# Editing a nanobody against a Clostridium PemK/MazF family toxin

The target is a PemK/MazF family toxin from a type II toxin-antitoxin system of Clostridium. The binding site combines a helix near its C-terminus, which carries both hydrophobic and acidic side chains, with neighbouring strands and loops.

Target sequence: MNGTERGMTIKPQQKEVWVAKFPFEENNSQYKIRPVIILGTTLTDDEVEVLDIEEELEEKYLSTKITTHECRQNDKFDTIIVKWREANLNRESIARVSKTIVLERSQLLRKIGDADESDFFNILERYIEYLEEFN

Starting nanobody sequence: DVQLQASGGGSVQAGGSLRLSCVASQNDVTIFGMGWYRQVPGSQRERVALIRLDRPEYAGSVEGRFTISRDNAKNSIYLQMNNLKPEDSAVYYCRALGYPSYWGQGTQVTVSS

Modelled complex:
Amino acid sequence: MNGTERGMTIKPQQKEVWVAKFPFEENNSQYKIRPVIILGTTLTDDEVEVLDIEEELEEKYLSTKITTHECRQNDKFDTIIVKWREANLNRESIARVSKTIVLERSQLLRKIGDADESDFFNILERYIEYLEEFN
Amino acid sequence: DVQLQASGGGSVQAGGSLRLSCVASQNDVTIFGMGWYRQVPGSQRERVALIRLDRPEYAGSVEGRFTISRDNAKNSIYLQMNNLKPEDSAVYYCRALGYPSYWGQGTQVTVSS
Repeated sequence: MNGTERGMTIKPQQKEVWVAKFPFEENNSQYKIRPVIILGTTLTDDEVEVLDIEEELEEKYLSTKITTHECRQNDKFDTIIVKWREANLNRESIARVSKTIVLERSQLLRKIGDADESDFFNILERYIEYLEEFN
Repeated sequence: DVQLQASGGGSVQAGGSLRLSCVASQNDVTIFGMGWYRQVPGSQRERVALIRLDRPEYAGSVEGRFTISRDNAKNSIYLQMNNLKPEDSAVYYCRALGYPSYWGQGTQVTVSS
């Protein structure tokens, strides 16, 4: 039966909304369960090294925090998710682009939906602006 | 990591055209967009053109004269530069927006009046 590793064999993909273990800013050893949007994949954030065991490199997932809190007035990167219902979110939500972090597959618990193309484009534009400001 | 190879720079008279090319190495890292930036000595790099999700965006100073395009089969982007002006003289860099972002080597564009 080909489904023996179903939970961990499902690969998060760009634009997907997932429930995730998202670490606290103040204490990275603690986390809160919350939705995120997957921006893409990366292999590792370590220095480039030649490794004998390539299969030990885990794909990691650049993920943007979703919150139902109001946009912060001093955070120009907060992005309203206009079509939150179509993404299977429970209420009006924002993507907090300034809280975009790398998560491991084990921190991504389950897929709940897909971001609308227009919402994803807006989030990606804010992320590109964020990258350009912080070089 | 992504490696970027830029080419196509050179010298041309005002009103002329050049086409820049940038080839990205194959990689498993997601690239959110690619674009061209330019820099003159003593200034910061400025964005010239960016393409993401197949949507191009241009700096106002080049809109209507420059066209960015992407060839996914060749993992490449191009910048077609028409009606070049002396103000367009700069070192042009391609950039791949990922985590982190990646920069290519610069290619010189010189436009003489």

Every structure and binding outcome described here is computed rather than measured. Residues are numbered sequentially along each chain, not by an antibody scheme.

In the starting model, the nanobody's CDR1 lies along target residues L39 to L43. CDR2 meets the target helix from F121 to I128, and CDR3 reaches both that helix and the strand residues L62 and V102. Binder framework residues Y37 and R47 form a hydrogen bond and a salt bridge, respectively, with target E132. Each round edits the parent sequence, meaning the best design so far, and is compared with it.

## Round 1: Y99F

Y99F in CDR3 ranks worse than the parent sequence and is dropped. Binder Y99 rests against target L62 and V102, whereas the variant cannot be placed reliably on the toxin. Phenylalanine keeps the ring and would ordinarily suit such nonpolar neighbours, so the contacts do not explain the loss.

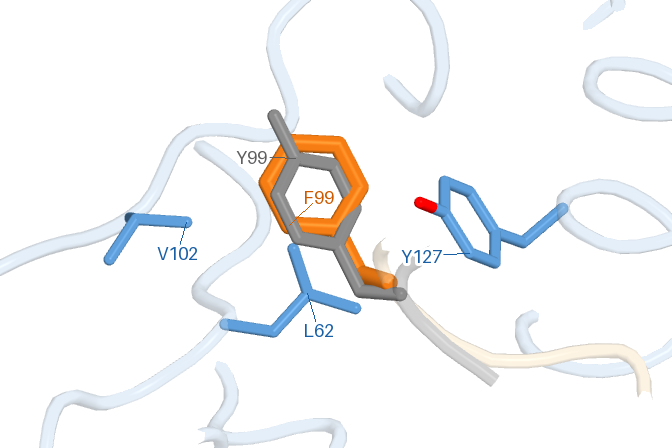
Y99F beside target L62, V102 and Y127, with the old side chain in gray, the new one in orange and target residues in blue. Dashes in these pictures mark polar contacts in a single prediction; the discussion ignores those that don't recur across predictions.

## Round 2: L53F

With L53F in CDR2, the nanobody is predicted to bind more weakly, so leucine stays. Binder L53 sits against target F121 and L124 on the helix. The variant has no dependable binding geometry, but a rigid aromatic ring may fit this hydrophobic spot less easily than leucine does.

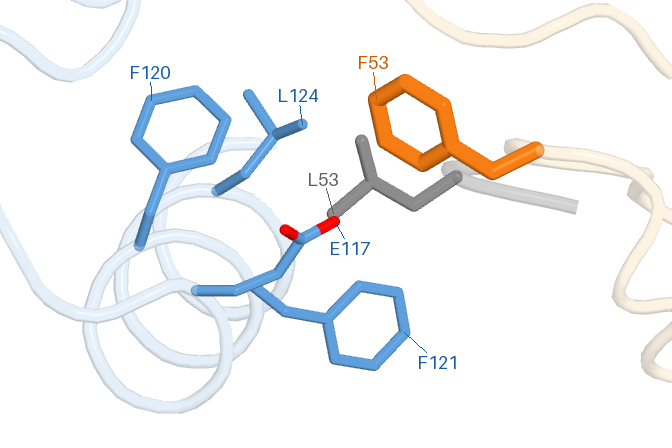
L53F near target F120, F121 and L124.

## Round 3: L97I and S101L

The CDR3 pair L97I and S101L ranks about the same, and neither edit is kept. Binder I97 contacts target I128, as L97 does. Binder S101 only grazes target L131, and leucine makes fuller contact there, yet the pair gains nothing evident from the added nonpolar surface.

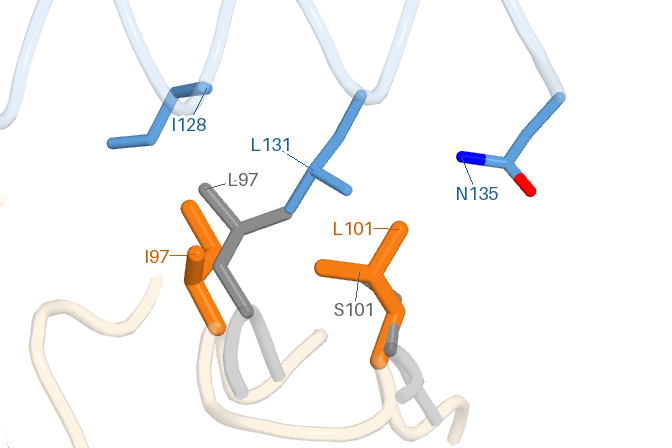
L97I and S101L with target I128, L131 and N135.

## Round 4: T30E

T30E in CDR1 ranks far worse and is discarded. Binder T30 lies against target G40 and hydrogen-bonds to the backbone of T41 through both its main chain and its side chain. With glutamate, the prediction settles on no reliable arrangement. This parent sequence may depend on the short hydroxyl side chain to hold CDR1 against the strand.

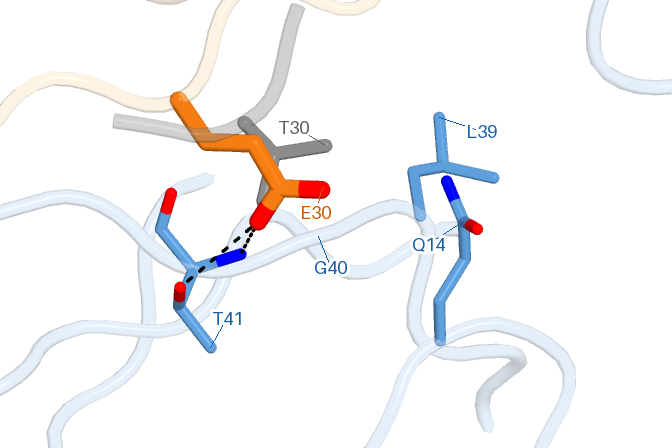
T30E next to target Q14, L39, G40 and T41.

## Round 5: L53Y and R95N

Combining L53Y in CDR2 with R95N in CDR3 gives weaker predicted binding, and the parent sequence stands. Binder L53 contacts target F121 and L124, while R95 brushes target L131, E132 and N135. The variant's placement is uncertain. Another setback with a ring at position 53 agrees with round 2, although the effect of R95N cannot be separated out.

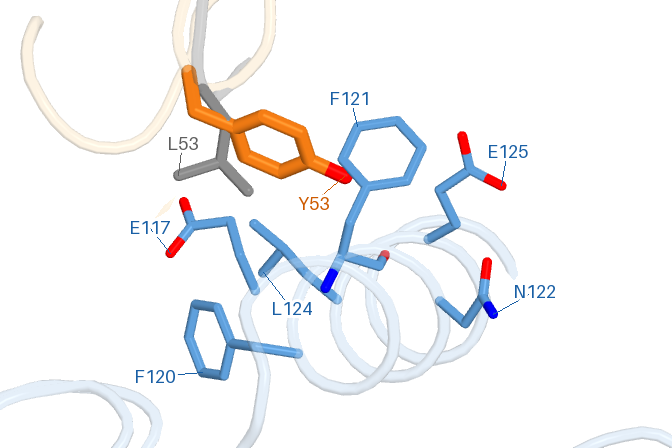
L53Y, overlaid on the earlier design's pose, near target F120, F121, L124 and E125.

## Round 6: R52G

R52G in CDR2 ranks worse and is not carried forward. Binder R52 lies against target E125 and I128 and forms a salt bridge with E125. The glycine variant yields no trustworthy model of the complex. Removing the whole side chain takes away surface that covers the helix and may also loosen the loop, so the loss need not be a matter of charge.

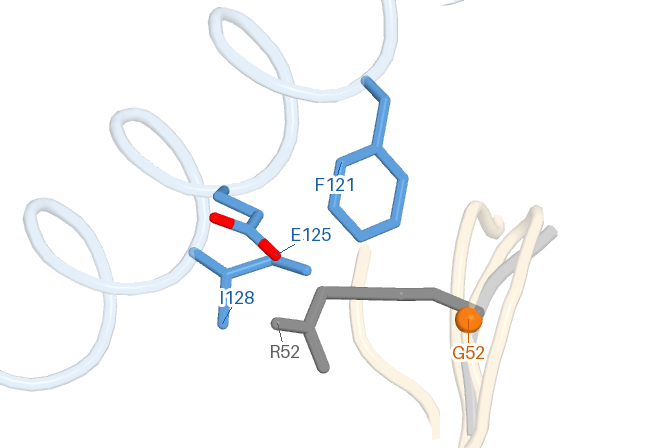
R52G, overlaid on the earlier design's pose, with target F121, E125 and I128.

## Round 7: L97N

The CDR3 variant L97N is predicted to bind far more weakly and is set aside. Binder L97 makes a hydrophobic contact with target I128, while the asparagine variant has no well-defined position on the toxin. Asparagine is similar in size but polar. Together with the tolerance of isoleucine in round 3, this suggests that the position needs a nonpolar side chain.

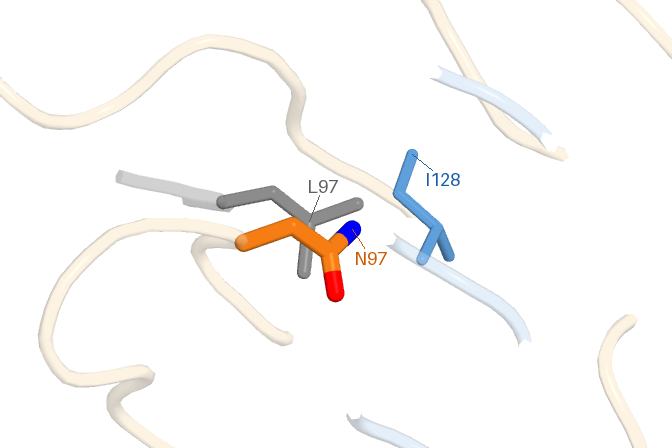
L97N beside target I128.

## Round 8: R55D and L97I

R55D in CDR2 together with L97I in CDR3 ranks worse, so both edits are dropped. In the parent sequence, binder R55 leans on target F121 and L97 on target I128. The variant's contacts cannot be assigned with confidence. A short aspartate would plausibly cover an aromatic ring less well than arginine, but neither edit is tested alone, so the cause remains open.

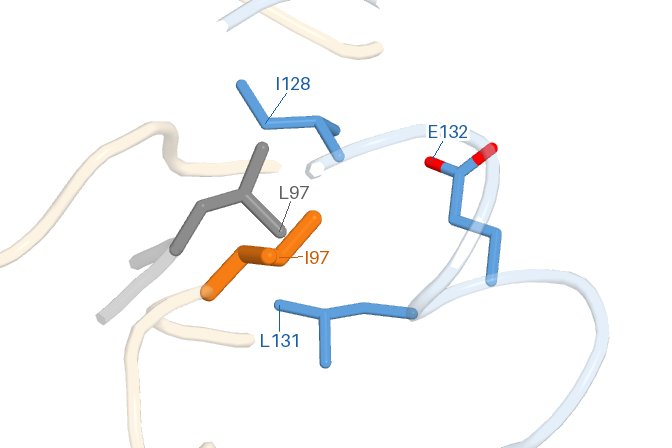
L97I with target I128, L131 and E132.

## Round 9: L50R

Predicted binding is weaker with L50R in CDR2, and leucine is retained. Binder L50 makes only glancing contact with target I128, and the arginine variant finds no convincing placement. A long, charged side chain may be hard to accommodate beside this nonpolar part of the helix.

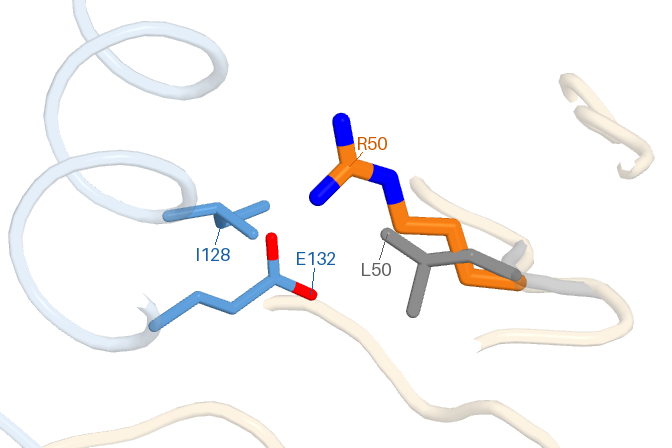
L50R, overlaid on the earlier design's pose, near target I128 and E132.

## Round 10: D28Y

D28Y in CDR1 ranks worse, leaving the parent sequence unchanged. Binder D28 contacts target L43 in a loop. Tyrosine might seem a natural partner for leucine, but the modelled complex becomes unreliable, and the contacts offer no clear reason.

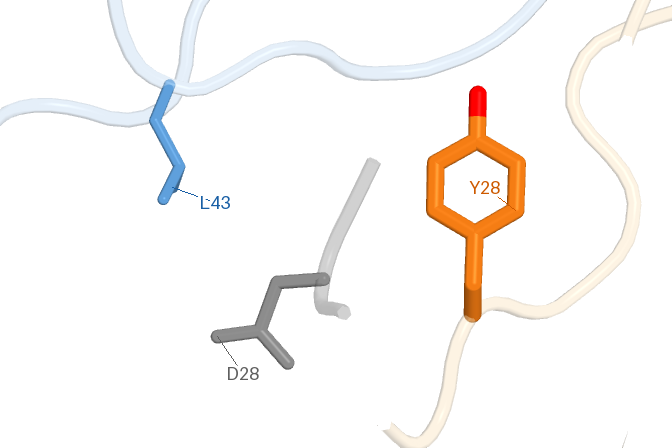
D28Y, overlaid on the earlier design's pose, beside target L43.

## Round 11: F32L

F32L in CDR1 ranks far better and becomes the parent sequence. Binder F32 sits between the target's strands and helix, touching L39, L62, L124 and Y127. Leucine keeps L39, L124 and Y127 but gives up L62. Elsewhere, binder L97 gains contact with target L131, and binder R52 no longer lies against target E125, though their salt bridge remains.

A smaller, more flexible hydrophobic side chain probably lets the nanobody settle more comfortably against the helix. Fit appears to matter more here than how many neighbours the residue touches.

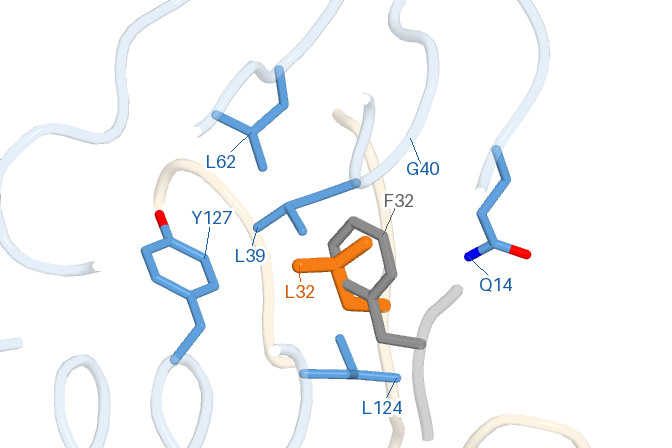
F32L among target L39, L62, L124 and Y127.

## Round 12: T30E

On the parent sequence carrying L32, T30E ranks about the same and is not adopted. Binder T30 here contacts target G40 and hydrogen-bonds to the backbone of T41 and T42. Glutamate replaces these with a main-chain hydrogen bond to T41, while binder Y37 gains contact with target E132.

The same edit is very costly in round 4. The two backgrounds differ only by F32L, which suggests that a better fit at position 32 makes the interface less dependent on threonine.

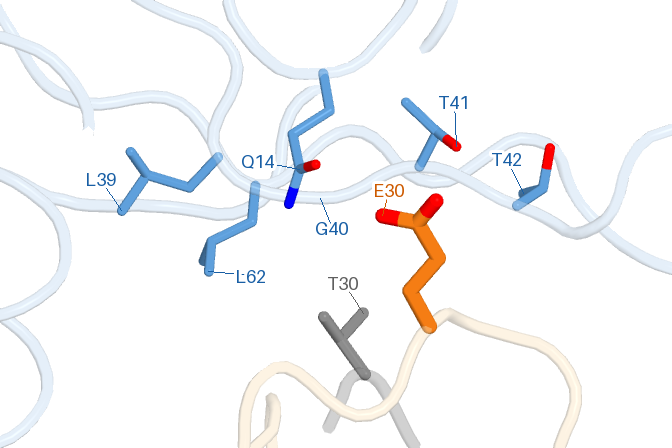
T30E with target L39, G40, T41 and T42.

## Round 13: R52I and P100G

With R52I in CDR2 and P100G in CDR3, the nanobody is predicted to bind more tightly, and both edits join the parent sequence. Binder R52 contacts target F121, L124 and I128 and forms the salt bridge with E125. Isoleucine loses that charge pairing but lies against all of these residues, a reasonable match for a largely hydrophobic helix face.

Binder P100 has no consistent target contact, and glycine only skims target L131. Nearby, the backbone of binder G98 gains a hydrogen bond to target Y127, while binder R95 and S101 gain contact with target E132 and N135, respectively. Removing proline may let CDR3 relax onto the helix, but the improvement cannot be assigned to either edit alone.

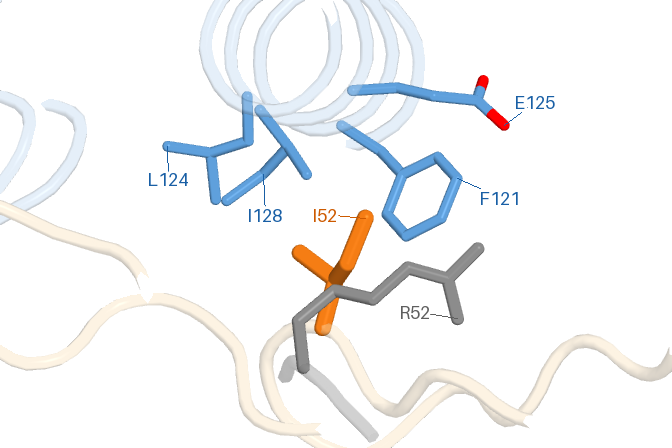
R52I against target F121, L124, E125 and I128.

## Round 14: Y99F

Y99F in CDR3 now ranks better and is carried forward. Binder Y99 contacts target L62 and V102. Phenylalanine keeps both and also reaches target G40, T41, K60 and Y61. Binder T30 gains a main-chain hydrogen bond with target T41 and loses its bond to the T42 backbone.

Without a hydroxyl that needs water or a polar partner, the ring can plausibly sit deeper against the strands. Since the same edit ranks worse in round 1, this benefit seems to require some of the intervening changes.

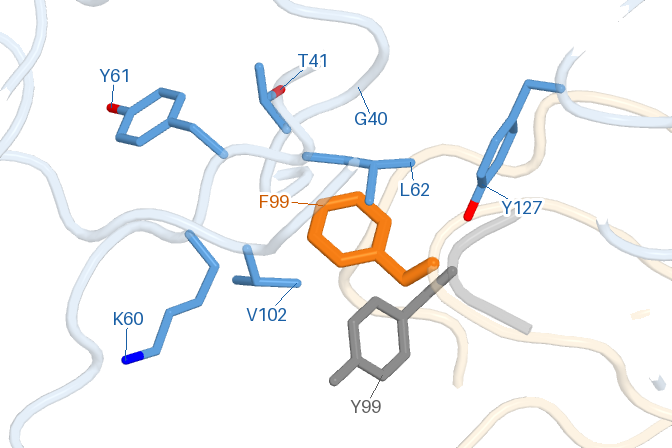
Y99F among target G40, T41, K60, Y61, L62 and V102.

## Round 15: G98F and F99I

The CDR3 pair G98F and F99I is predicted to bind far more weakly and is rejected. Binder G98 hydrogen-bonds through its backbone to target Y127, whereas F98 only brushes target L62 and Y127. Binder I99 takes over the backbone bond to Y127 and contacts target T42 and L62, but lacks the broad strand coverage of F99.

The losses spread further: binder D28 loses its main-chain hydrogen bond with target L43, and binder R95 and L97 lose contact with target E132 and L131, respectively. Added bulk at 98, the missing ring at 99, or both may displace the loop.

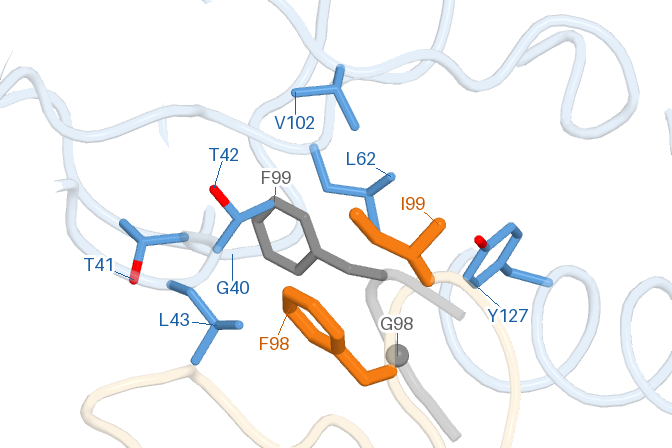
G98F and F99I near target T42, L62, V102 and Y127.

## Round 16: G100S

G100S in CDR3 leaves the ranking essentially unchanged, so glycine stays. Either residue makes only marginal contact with target L131, and with serine, binder S101 loses its contact with target N135. Position 100 appears to tolerate another small residue, and the N135 contact seems to contribute little.

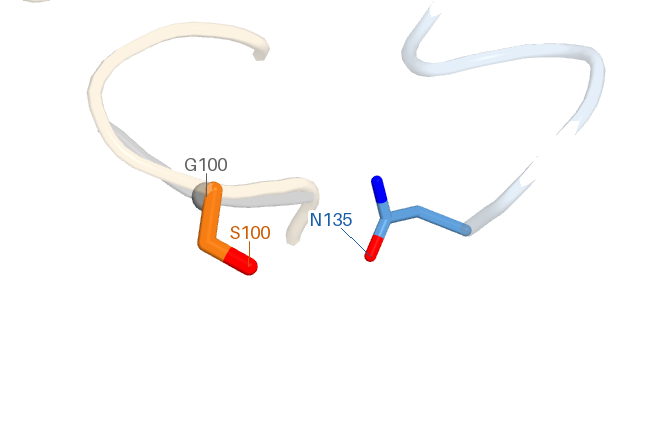
G100S near target N135.

## Round 17: E57H

E57H in CDR2 ranks about level with the parent sequence and is not kept. Binder E57 sits close to target E125, which is also negatively charged. Histidine replaces that pairing with a hydrogen bond, but binder L53 loses contact with target F120. The changes may offset each other, or solvent may already screen the repulsion.

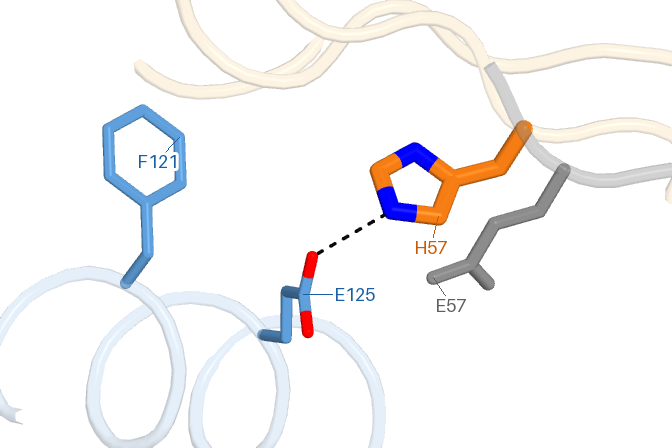
E57H with target F121 and E125.

## The resulting design

The best design overall is the one from round 14, carrying F32L, R52I, Y99F and P100G. It ranks far better than the starting nanobody, and its interface is predicted with confidence.

Final nanobody sequence: DVQLQASGGGSVQAGGSLRLSCVASQNDVTILGMGWYRQVPGSQRERVALIILDRPEYAGSVEGRFTISRDNAKNSIYLQMNNLKPEDSAVYYCRALGFGSYWGQGTQVTVSS

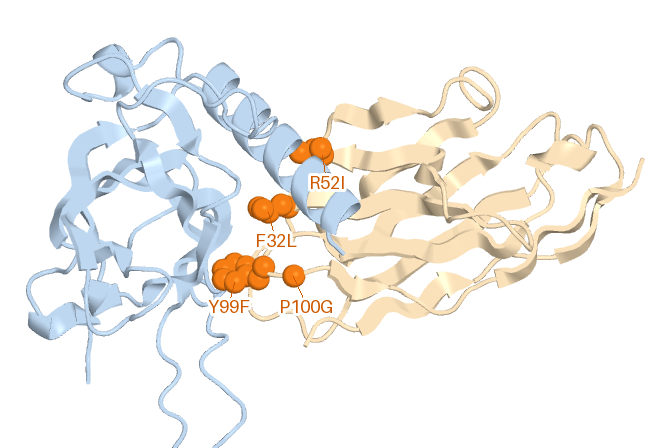
The whole final complex, with the target in pale blue, the binder in pale orange and the side chains that differ from the start as orange spheres.

## What this target wants from a binder

The predictions favor aliphatic side chains along the target's hydrophobic helix face. Binder L32 bridges target L39, L124 and Y127, and gives the clearest gain from a single edit. Binder I52, L53 and L97 cover the helix from target F120 to L131. On the strands around target L62 and V102, phenylalanine is favored at binder position 99, once the other retained edits are present.

Next to that ring, the favored CDR3 has small residues: glycine at 98, whose backbone bonds to target Y127, and glycine or serine at 100. Polar contacts border the hydrophobic centre. Binder D28 and T30 pair with the target backbone at L43 and T41, while binder Y37 and R47 engage target E132, although no edit tests those framework positions.

The predictions disfavor phenylalanine at binder positions 32 and 53, glycine at 52, asparagine at 97, arginine at 50, tyrosine at 28, and moving the CDR3 ring from 99 to 98. They show no clear reward for relieving the like-charge pairing at target E125. Most of these cautions come from the starting sequence alone, and both T30E and Y99F show that an edit's predicted effect can change with the rest of the interface.